The starting design was a 70-residue minibinder whose four helices and connecting loops lay against a mostly helical stretch of the flagellar biosynthesis repressor FlbT, from Alphaproteobacteria.

Target sequence: MSLKFRIPAGEKIIVNGAVLTNTSSKAMHFSLENDASIMRERDILLPEHVKTPFENVYLYVQLMYIEPDNHDAHHKSFQDAAQIAFLSTHDNKERNLVFEVVGLIGEKNYYSALKLLQKYFKSIESKAEESAD

Starting binder sequence: NSSRGFSEDFRRKLVEVLRRVFFVSEELARRGAESVLENFETPEEVVEWLLSQHKPVRDAAREVLGPYIQ

Predicted structure:
């Protein structure tokens, strides 16, 4: 199954560890025809920027996805991060999220787990901006 | 001292469900189970919640909490 993605002008993606930059003035559209890890630069979470238990879950899902040679170590760290995130909340929606991510990782569906967590982060970011006014 | 309607058998089985889901130590799973039980009043509520989850959680619940499933 191919994955389709759009890279805005000037933006970078990482494909199997290689960094590609769209150097044109226009967005580029690609179809990924084989299995490979792919992440947009804007979706990369650096370890030093992790602030919450759910971001820590994201980090280790990301690392399992983009660093497969270290998968087992990252998987162990993911398990620890997932339990910490589960313990960090009394919100059943957030507990359901942890369970869903665990299920996706069990299926080795790292990409969908990352997208799910990104959607969650956007949802709480929107609430924070709304409350600031 | 009352366990809010949760038997020791039910508690042990919930701990085992969480151990299978997270692949973690019994102590951490026990803490997770106690946290979960704070949000529910009856075993039936907990079971319904677990069975509403995706396959890995649902399967663990069926295997371990079978006696509590109708």
């Amino acid at each position: 199954m191919s994955l389709k993605f759009r890279i805005p002008a000037g933006e970078k993606i990482i494909v199997n560890g290689a960094v590609l930059t769209n150097t044109s003035s226009k967005a580029m559209h690609f179809s990924l025809e084989n299995d490979a890890s792919i992440m947009r630069e804007r979706d990369i979470l650096l370890p030093e920027h992790v602030k919450t238990p759910f971001e820590n879950v994201y980090l280790y899902v990301q690392l399992m996805y983009i660093e497969p040679d270290n998968h087992d170590a990252h998987h162990k760290s993911f398990q620890d991060a997932a339990q910490i995130a589960f313990l960090s909340t009394h919100d059943n929606k957030e507990r359901n999220l942890v369970f869903e991510v665990v299920g996706l990782i069990g299926e080795k569906n790292y990409y969908s787990a990352l997208k799910l967590l990104q959607k969650y982060f956007k949802s709480i970011e929107s609430k924070a901006e709304e409350s600031a006014d | 001292n009352s366990s809010r309607g949760f038997s020791e058998d039910f508690r042990r089985k919930l701990v085992e469900v969480l151990r299978r889901v997270f692949f973690v130590s019994e102590e951490l799973a026990r803490r997770g189970a106690e946290s979960v039980l704070e949000n529910f009043e009856t075993p039936e509520e907990v079971v319904e919640w677990l069975l509403s989850q995706h396959k890995p959680v649902r399967d663990a619940a069926r295997e371990v909490l079978g006696p509590y499933i109708q």

All structures and effects described here were computed, and none was measured by experiment.

The binder's Leu18, Val21, Trp49, Gln53 and Val57 gathered around the target's Phe99. Its loop residue Phe22 also met that ring, along with the target's Ala82, Gln83, Phe86, Val98 and Val102. Hydrogen bonds ran from the binder to the target's Arg95, Asn96 and His90 backbone. Each trial mutated the reference, meaning the best design so far, which at first was this one.

In trial 1, Phe23→Asp with Glu38→Arg yielded a binder predicted to grip about as firmly as the reference. Loop residue Phe23 had rested against the target's Gln79, whereas aspartate only grazed that residue and Lys76. In helix 2, Arg38 gave up a faint contact with the target's His90. Neither original contact seemed to matter much.

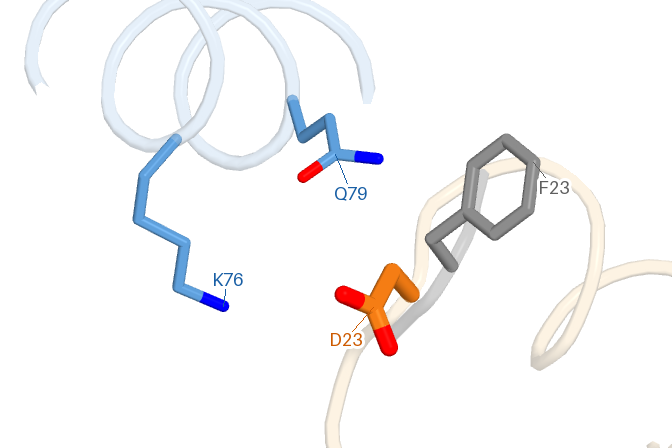
Phe23→Asp beside the target's Lys76 and Gln79, with the old side chain gray, the new one orange and target residues blue. The close-ups each come from a single predicted structure, whose polar contacts are dashed; only those that persist from model to model count as bonds in the text.

In trial 2, the modelled grip of the Glu38→Ser variant neither tightened nor loosened. The glancing contact with the target's His90 disappeared again, suggesting that the glutamate contributed little.

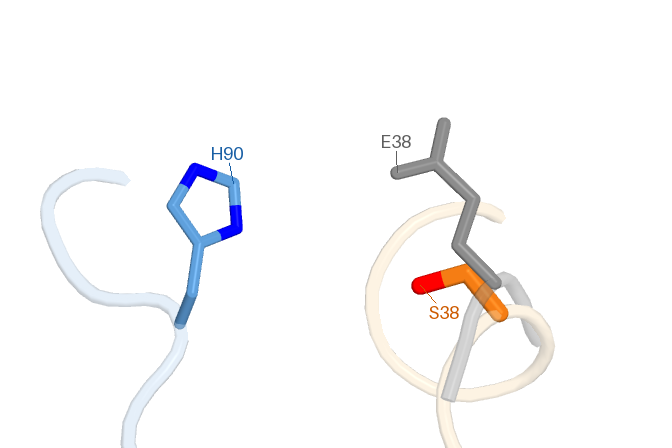
Glu38→Ser beside the target's His90.

Trial 3 made Phe22→Tyr, and the predicted consequence was greatly weakened binding. The variant could not be placed reliably on the target. The phenylalanine had occupied a largely nonpolar pocket, where an added hydroxyl may have been too bulky or too costly to strip of water.

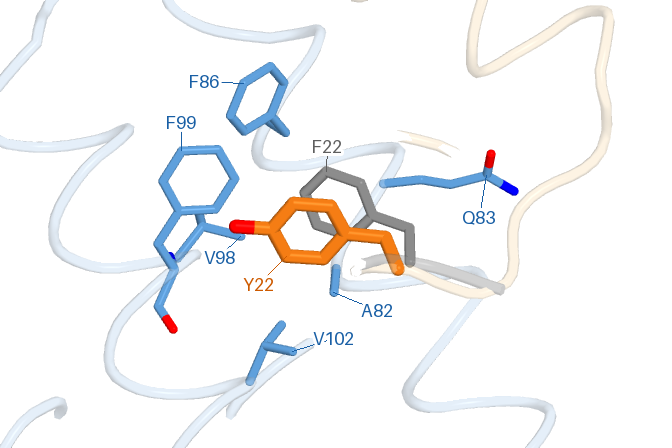
Phe22→Tyr, overlaid on the reference pose, among the target's Ala82, Gln83, Phe86, Val98, Phe99 and Val102.

Upon Leu18→Met and Phe23→Leu in trial 4, the complex was expected to form as readily as before. From helix 1, the flexible methionine reached the target's Phe86 as well as Phe99, while Leu23 only brushed the target's Gln79. The two effects may have been small, or may have cancelled.

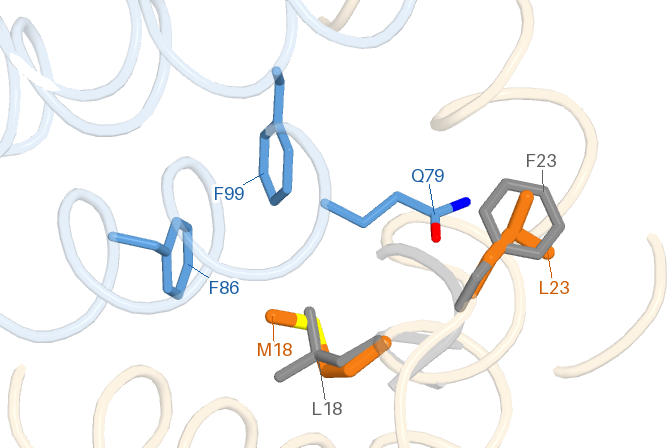
Leu18→Met and Phe23→Leu with the target's Gln79, Phe86 and Phe99.

With Leu18→Val in trial 5, the binder's predicted hold loosened. No dependable pose emerged, but the shorter valine plausibly fell short of the target's Phe99, which leucine had reached.

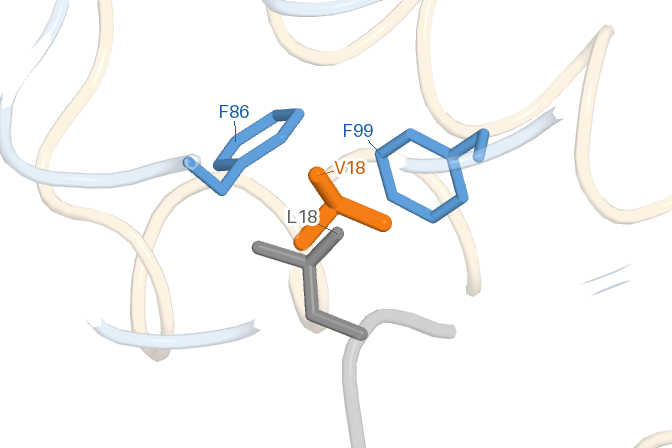
Leu18→Val near the target's Phe86 and Phe99.

In trial 6, Val21→Trp gave a binder computed to grip just as firmly. The large ring in helix 1 kept the contact with the target's Phe99 and extended to Val102. Elsewhere, the binder's Phe40 met the target's Asn92, and its Pro56 left the target's Gly103. The extra bulk brought no net benefit.

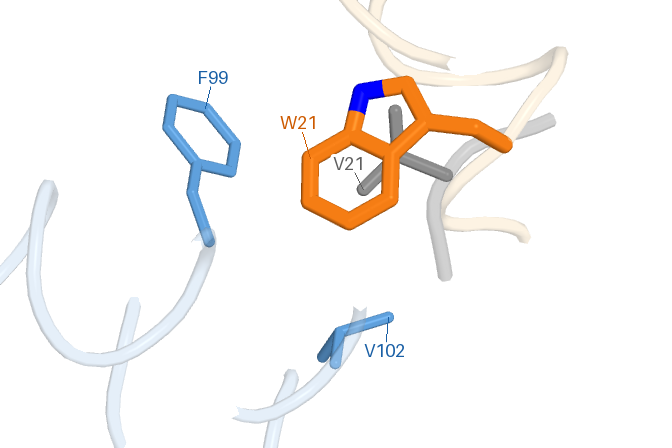
Val21→Trp with the target's Phe99 and Val102.

In trial 7, the predicted grip of the variant carrying Asn39→His and His54→Lys stayed about the same. Asn39, in helix 2, had hydrogen-bonded to the backbone of the target's His90; histidine lay against that residue and bonded to both it and Arg95. Lys54 lost the loop's contact with the target's Glu100, possibly offsetting a gain. The starting design remained the reference.

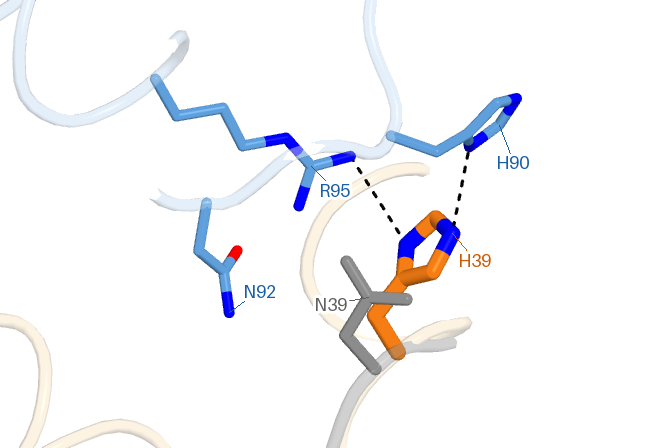
Asn39→His with the target's His90, Asn92 and Arg95.

Trial 8 combined Phe22→Leu and Glu41→Ser, and the computed consequence was greatly strengthened binding. Leucine kept the target's Ala82, Gln83, Phe86 and Val98 but released Phe99 and Val102. The binder's neighbouring Phe23 moved from the target's Gln79 onto Gln83, Phe86 and Leu87, while the binder's Pro56 left the target's Gly103. The smaller leucine may have let the loop settle so that Phe23 found a more hydrophobic surface. Loop position 41 made no lasting contact before or after, which points to Leu22, although neither mutation was tested alone. Both were carried forward in the new reference.

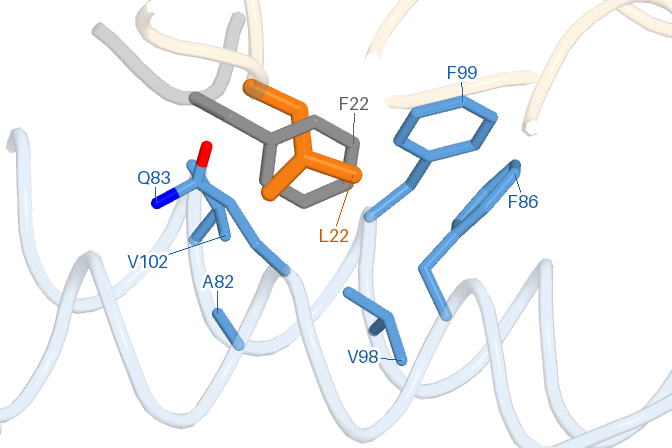
Phe22→Leu among the target's Ala82, Gln83, Phe86, Val98, Phe99 and Val102.

Upon Glu38→Ile and Gln53→Phe in trial 9, the complex was predicted to form far less readily, and its arrangement was uncertain. Loop residue Gln53 had leaned on the target's Phe99 and made a hydrogen bond to Asn96 that a phenyl ring cannot supply. Since position 38 had tolerated other residues, losing the glutamine was the likelier cause, though the pair was not separated.

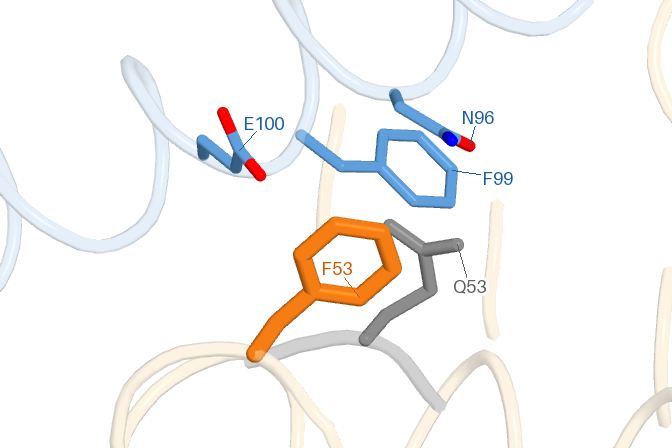
Gln53→Phe with the target's Asn96, Phe99 and Glu100.

With Val36→Gln in trial 10, the modelled hold loosened sharply. In helix 2, valine had nestled against the target's Phe86 and Arg95, whereas glutamine hydrogen-bonded to Asn92 and Arg95. The binder's Asn39 switched its bond from the target's Arg95 to Asn92, which the binder's Phe40 no longer touched, and Leu22 reached the target's Phe99. The new polar contacts apparently could not repay the lost nonpolar packing.

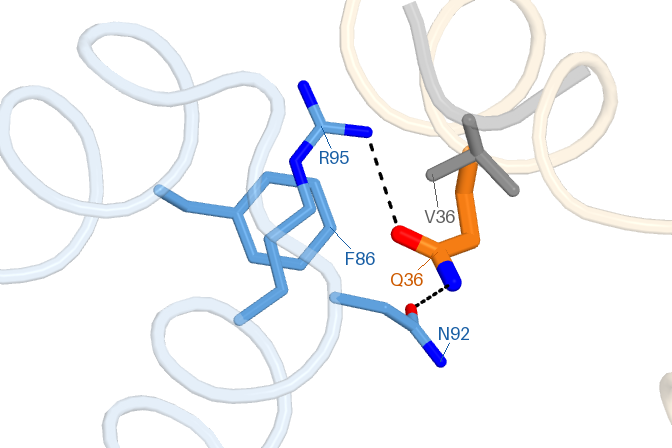
Val36→Gln with the target's Phe86, Asn92 and Arg95.

In trial 11, Leu18→Phe yielded a binder expected to grip as firmly as the reference. The ring touched the target's Phe86 in addition to Phe99, and the binder's Leu22 also met the latter. As with methionine, reaching further did not appear to help.

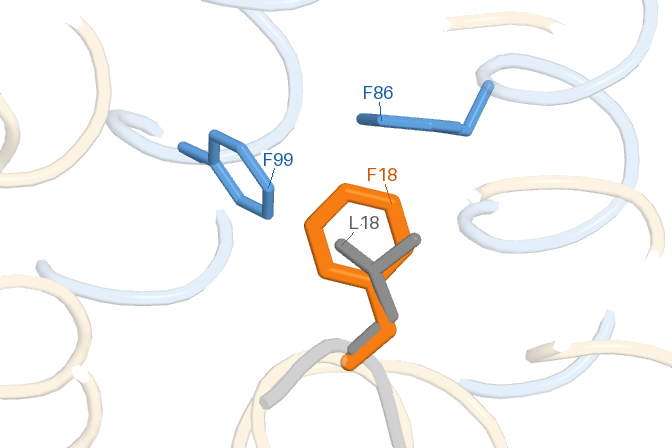
Leu18→Phe with the target's Phe86 and Phe99.

In trial 12, the predicted grip of the Trp49→Thr variant loosened greatly. From helix 3, tryptophan had spanned the target's Arg95 and Phe99 and hydrogen-bonded to Asn96, which threonine scarcely reached. The binder's Val36, Gln53 and Val57 also lost, respectively, packing against the target's Arg95, a bond to Asn96 and contact with Phe99. New contacts from the binder's Leu50, Gln53 and Pro56 to the target's Phe99, Glu100 backbone and Gly103 did not compensate. The indole, both a broad surface and a hydrogen-bond donor, probably organised this whole region.

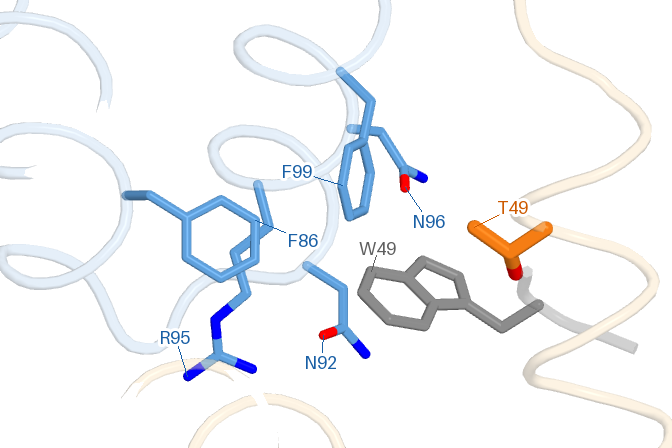
Trp49→Thr with the target's Phe86, Asn92, Arg95, Asn96 and Phe99.

Trial 13 made His54→Asn, and the predicted consequence was strengthened binding. Histidine had rested against the target's Glu100, while asparagine hydrogen-bonded to the backbone of the target's Phe99. The compact amide likely pinned the loop more precisely to the target helix. This variant became the reference, keeping Leu22 and Ser41.

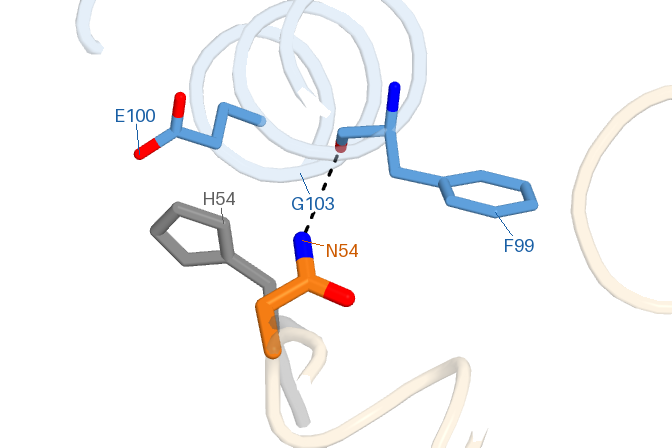
His54→Asn with the target's Phe99, Glu100 and Gly103.

Upon Glu38→Gly and Asn39→Ser in trial 14, the modelled complex formed about as readily. Gly38 made no stable contact, and Ser39 let go of the target's His90 and Asn92 but still bonded to Arg95. A small polar side chain seemed sufficient at position 39.

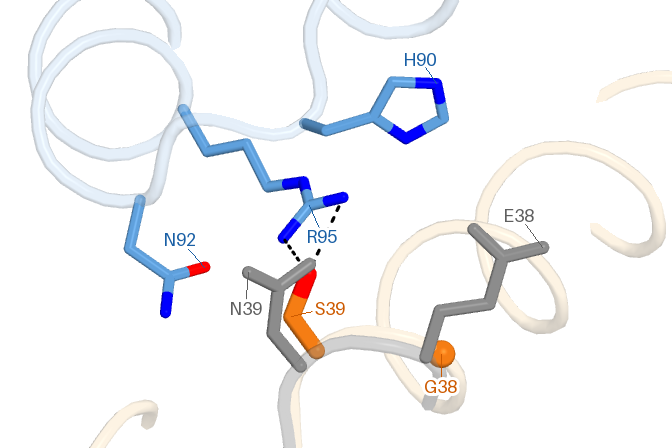
Asn39→Ser and Glu38→Gly with the target's His90, Asn92 and Arg95.

With Leu18→Ile and Leu22→Tyr in trial 15, the predicted hold loosened severely, leaving no trustworthy pose. Both mutations echoed earlier losses: tyrosine again faced the pocket around the target's Phe86 and Val98, and isoleucine, branched near the backbone like valine, replaced the leucine beside the target's Phe99. Either or both could have been responsible.

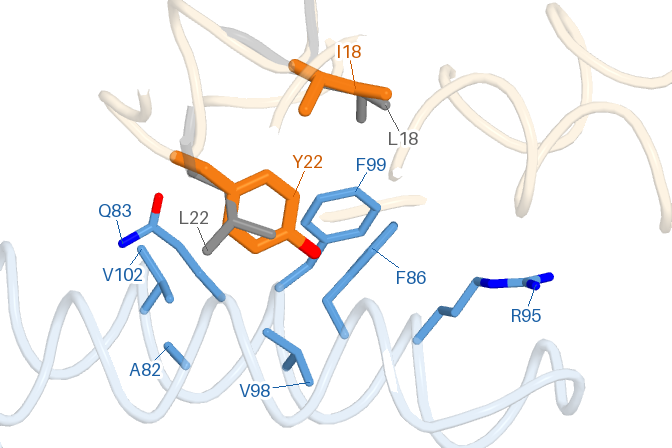
Leu22→Tyr and Leu18→Ile, overlaid on the reference pose, with target residues including Phe86, Val98 and Phe99.

In trial 16, Val24→Ser with Ser52→Glu gave a binder computed to grip just as firmly. Loop residue 24 kept its backbone hydrogen bond to the target's Gln83, and serine added another through its hydroxyl, perhaps worth little in competition with water. Position 52, in helix 3, had no steady partner either way. The reference stood.

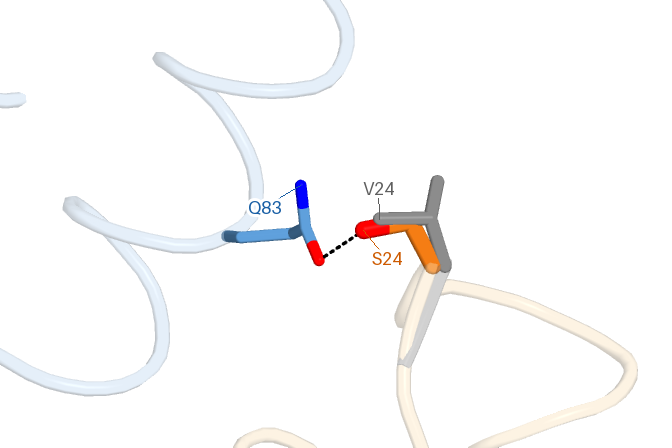
Val24→Ser beside the target's Gln83.

In trial 17, the predicted grip of the variant carrying Val24→Ser and Leu28→Gly loosened greatly, and its placement was unresolved. Ser24 had just been tolerated, so suspicion fell on the glycine. Leu28 had only skimmed the target's Gln83 and Leu87, too little to explain the loss, but glycine may have destabilised helix 2 or removed support for the adjoining loop.

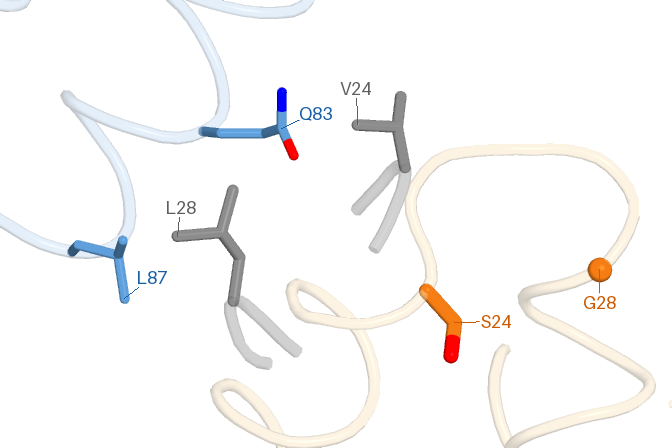
Val24→Ser and Leu28→Gly, overlaid on the reference pose, with the target's Gln83 and Leu87.

The best design overall was that of trial 13, carrying Phe22→Leu, Glu41→Ser and His54→Asn. It had a confidently modelled interface and was predicted to bind far better than the start.

Final binder sequence: NSSRGFSEDFRRKLVEVLRRVLFVSEELARRGAESVLENFSTPEEVVEWLLSQNKPVRDAAREVLGPYIQ

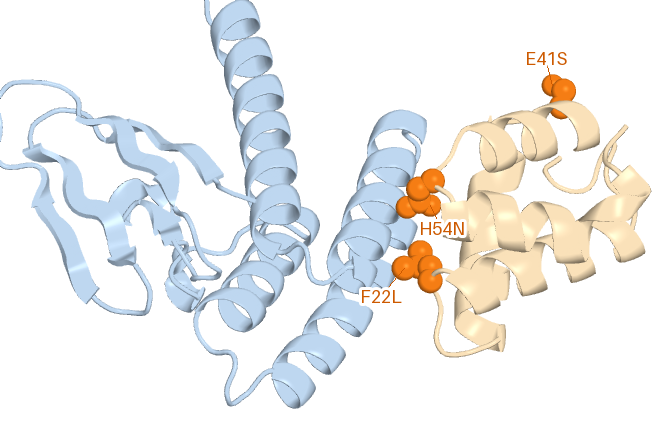
The whole final complex, with the target pale blue, the binder pale orange and side chains that differ from the start as orange spheres.

Taken together, the predictions favored a binder that covered the target's Phe86, Val98 and Phe99 with well-fitted nonpolar side chains. On the binder, that meant leucine at 22 with Phe23 alongside, valine at 36, tryptophan at 49, and leucine, methionine or phenylalanine at 18. Next to this patch they favored amides, with Gln53 bonding to the target's Asn96 and Asn54 to the backbone of its Phe99. Binder positions 21, 24, 38, 39 and 52 accepted some substitutions without gain. The predictions argued against tyrosine at 22, valine at 18, glutamine at 36 and threonine at 49, and less directly against phenylalanine at 53 and glycine at 28. Extra contacts alone often brought no predicted benefit, and hydrogen bonds were a poor trade for packing against the hydrophobic patch.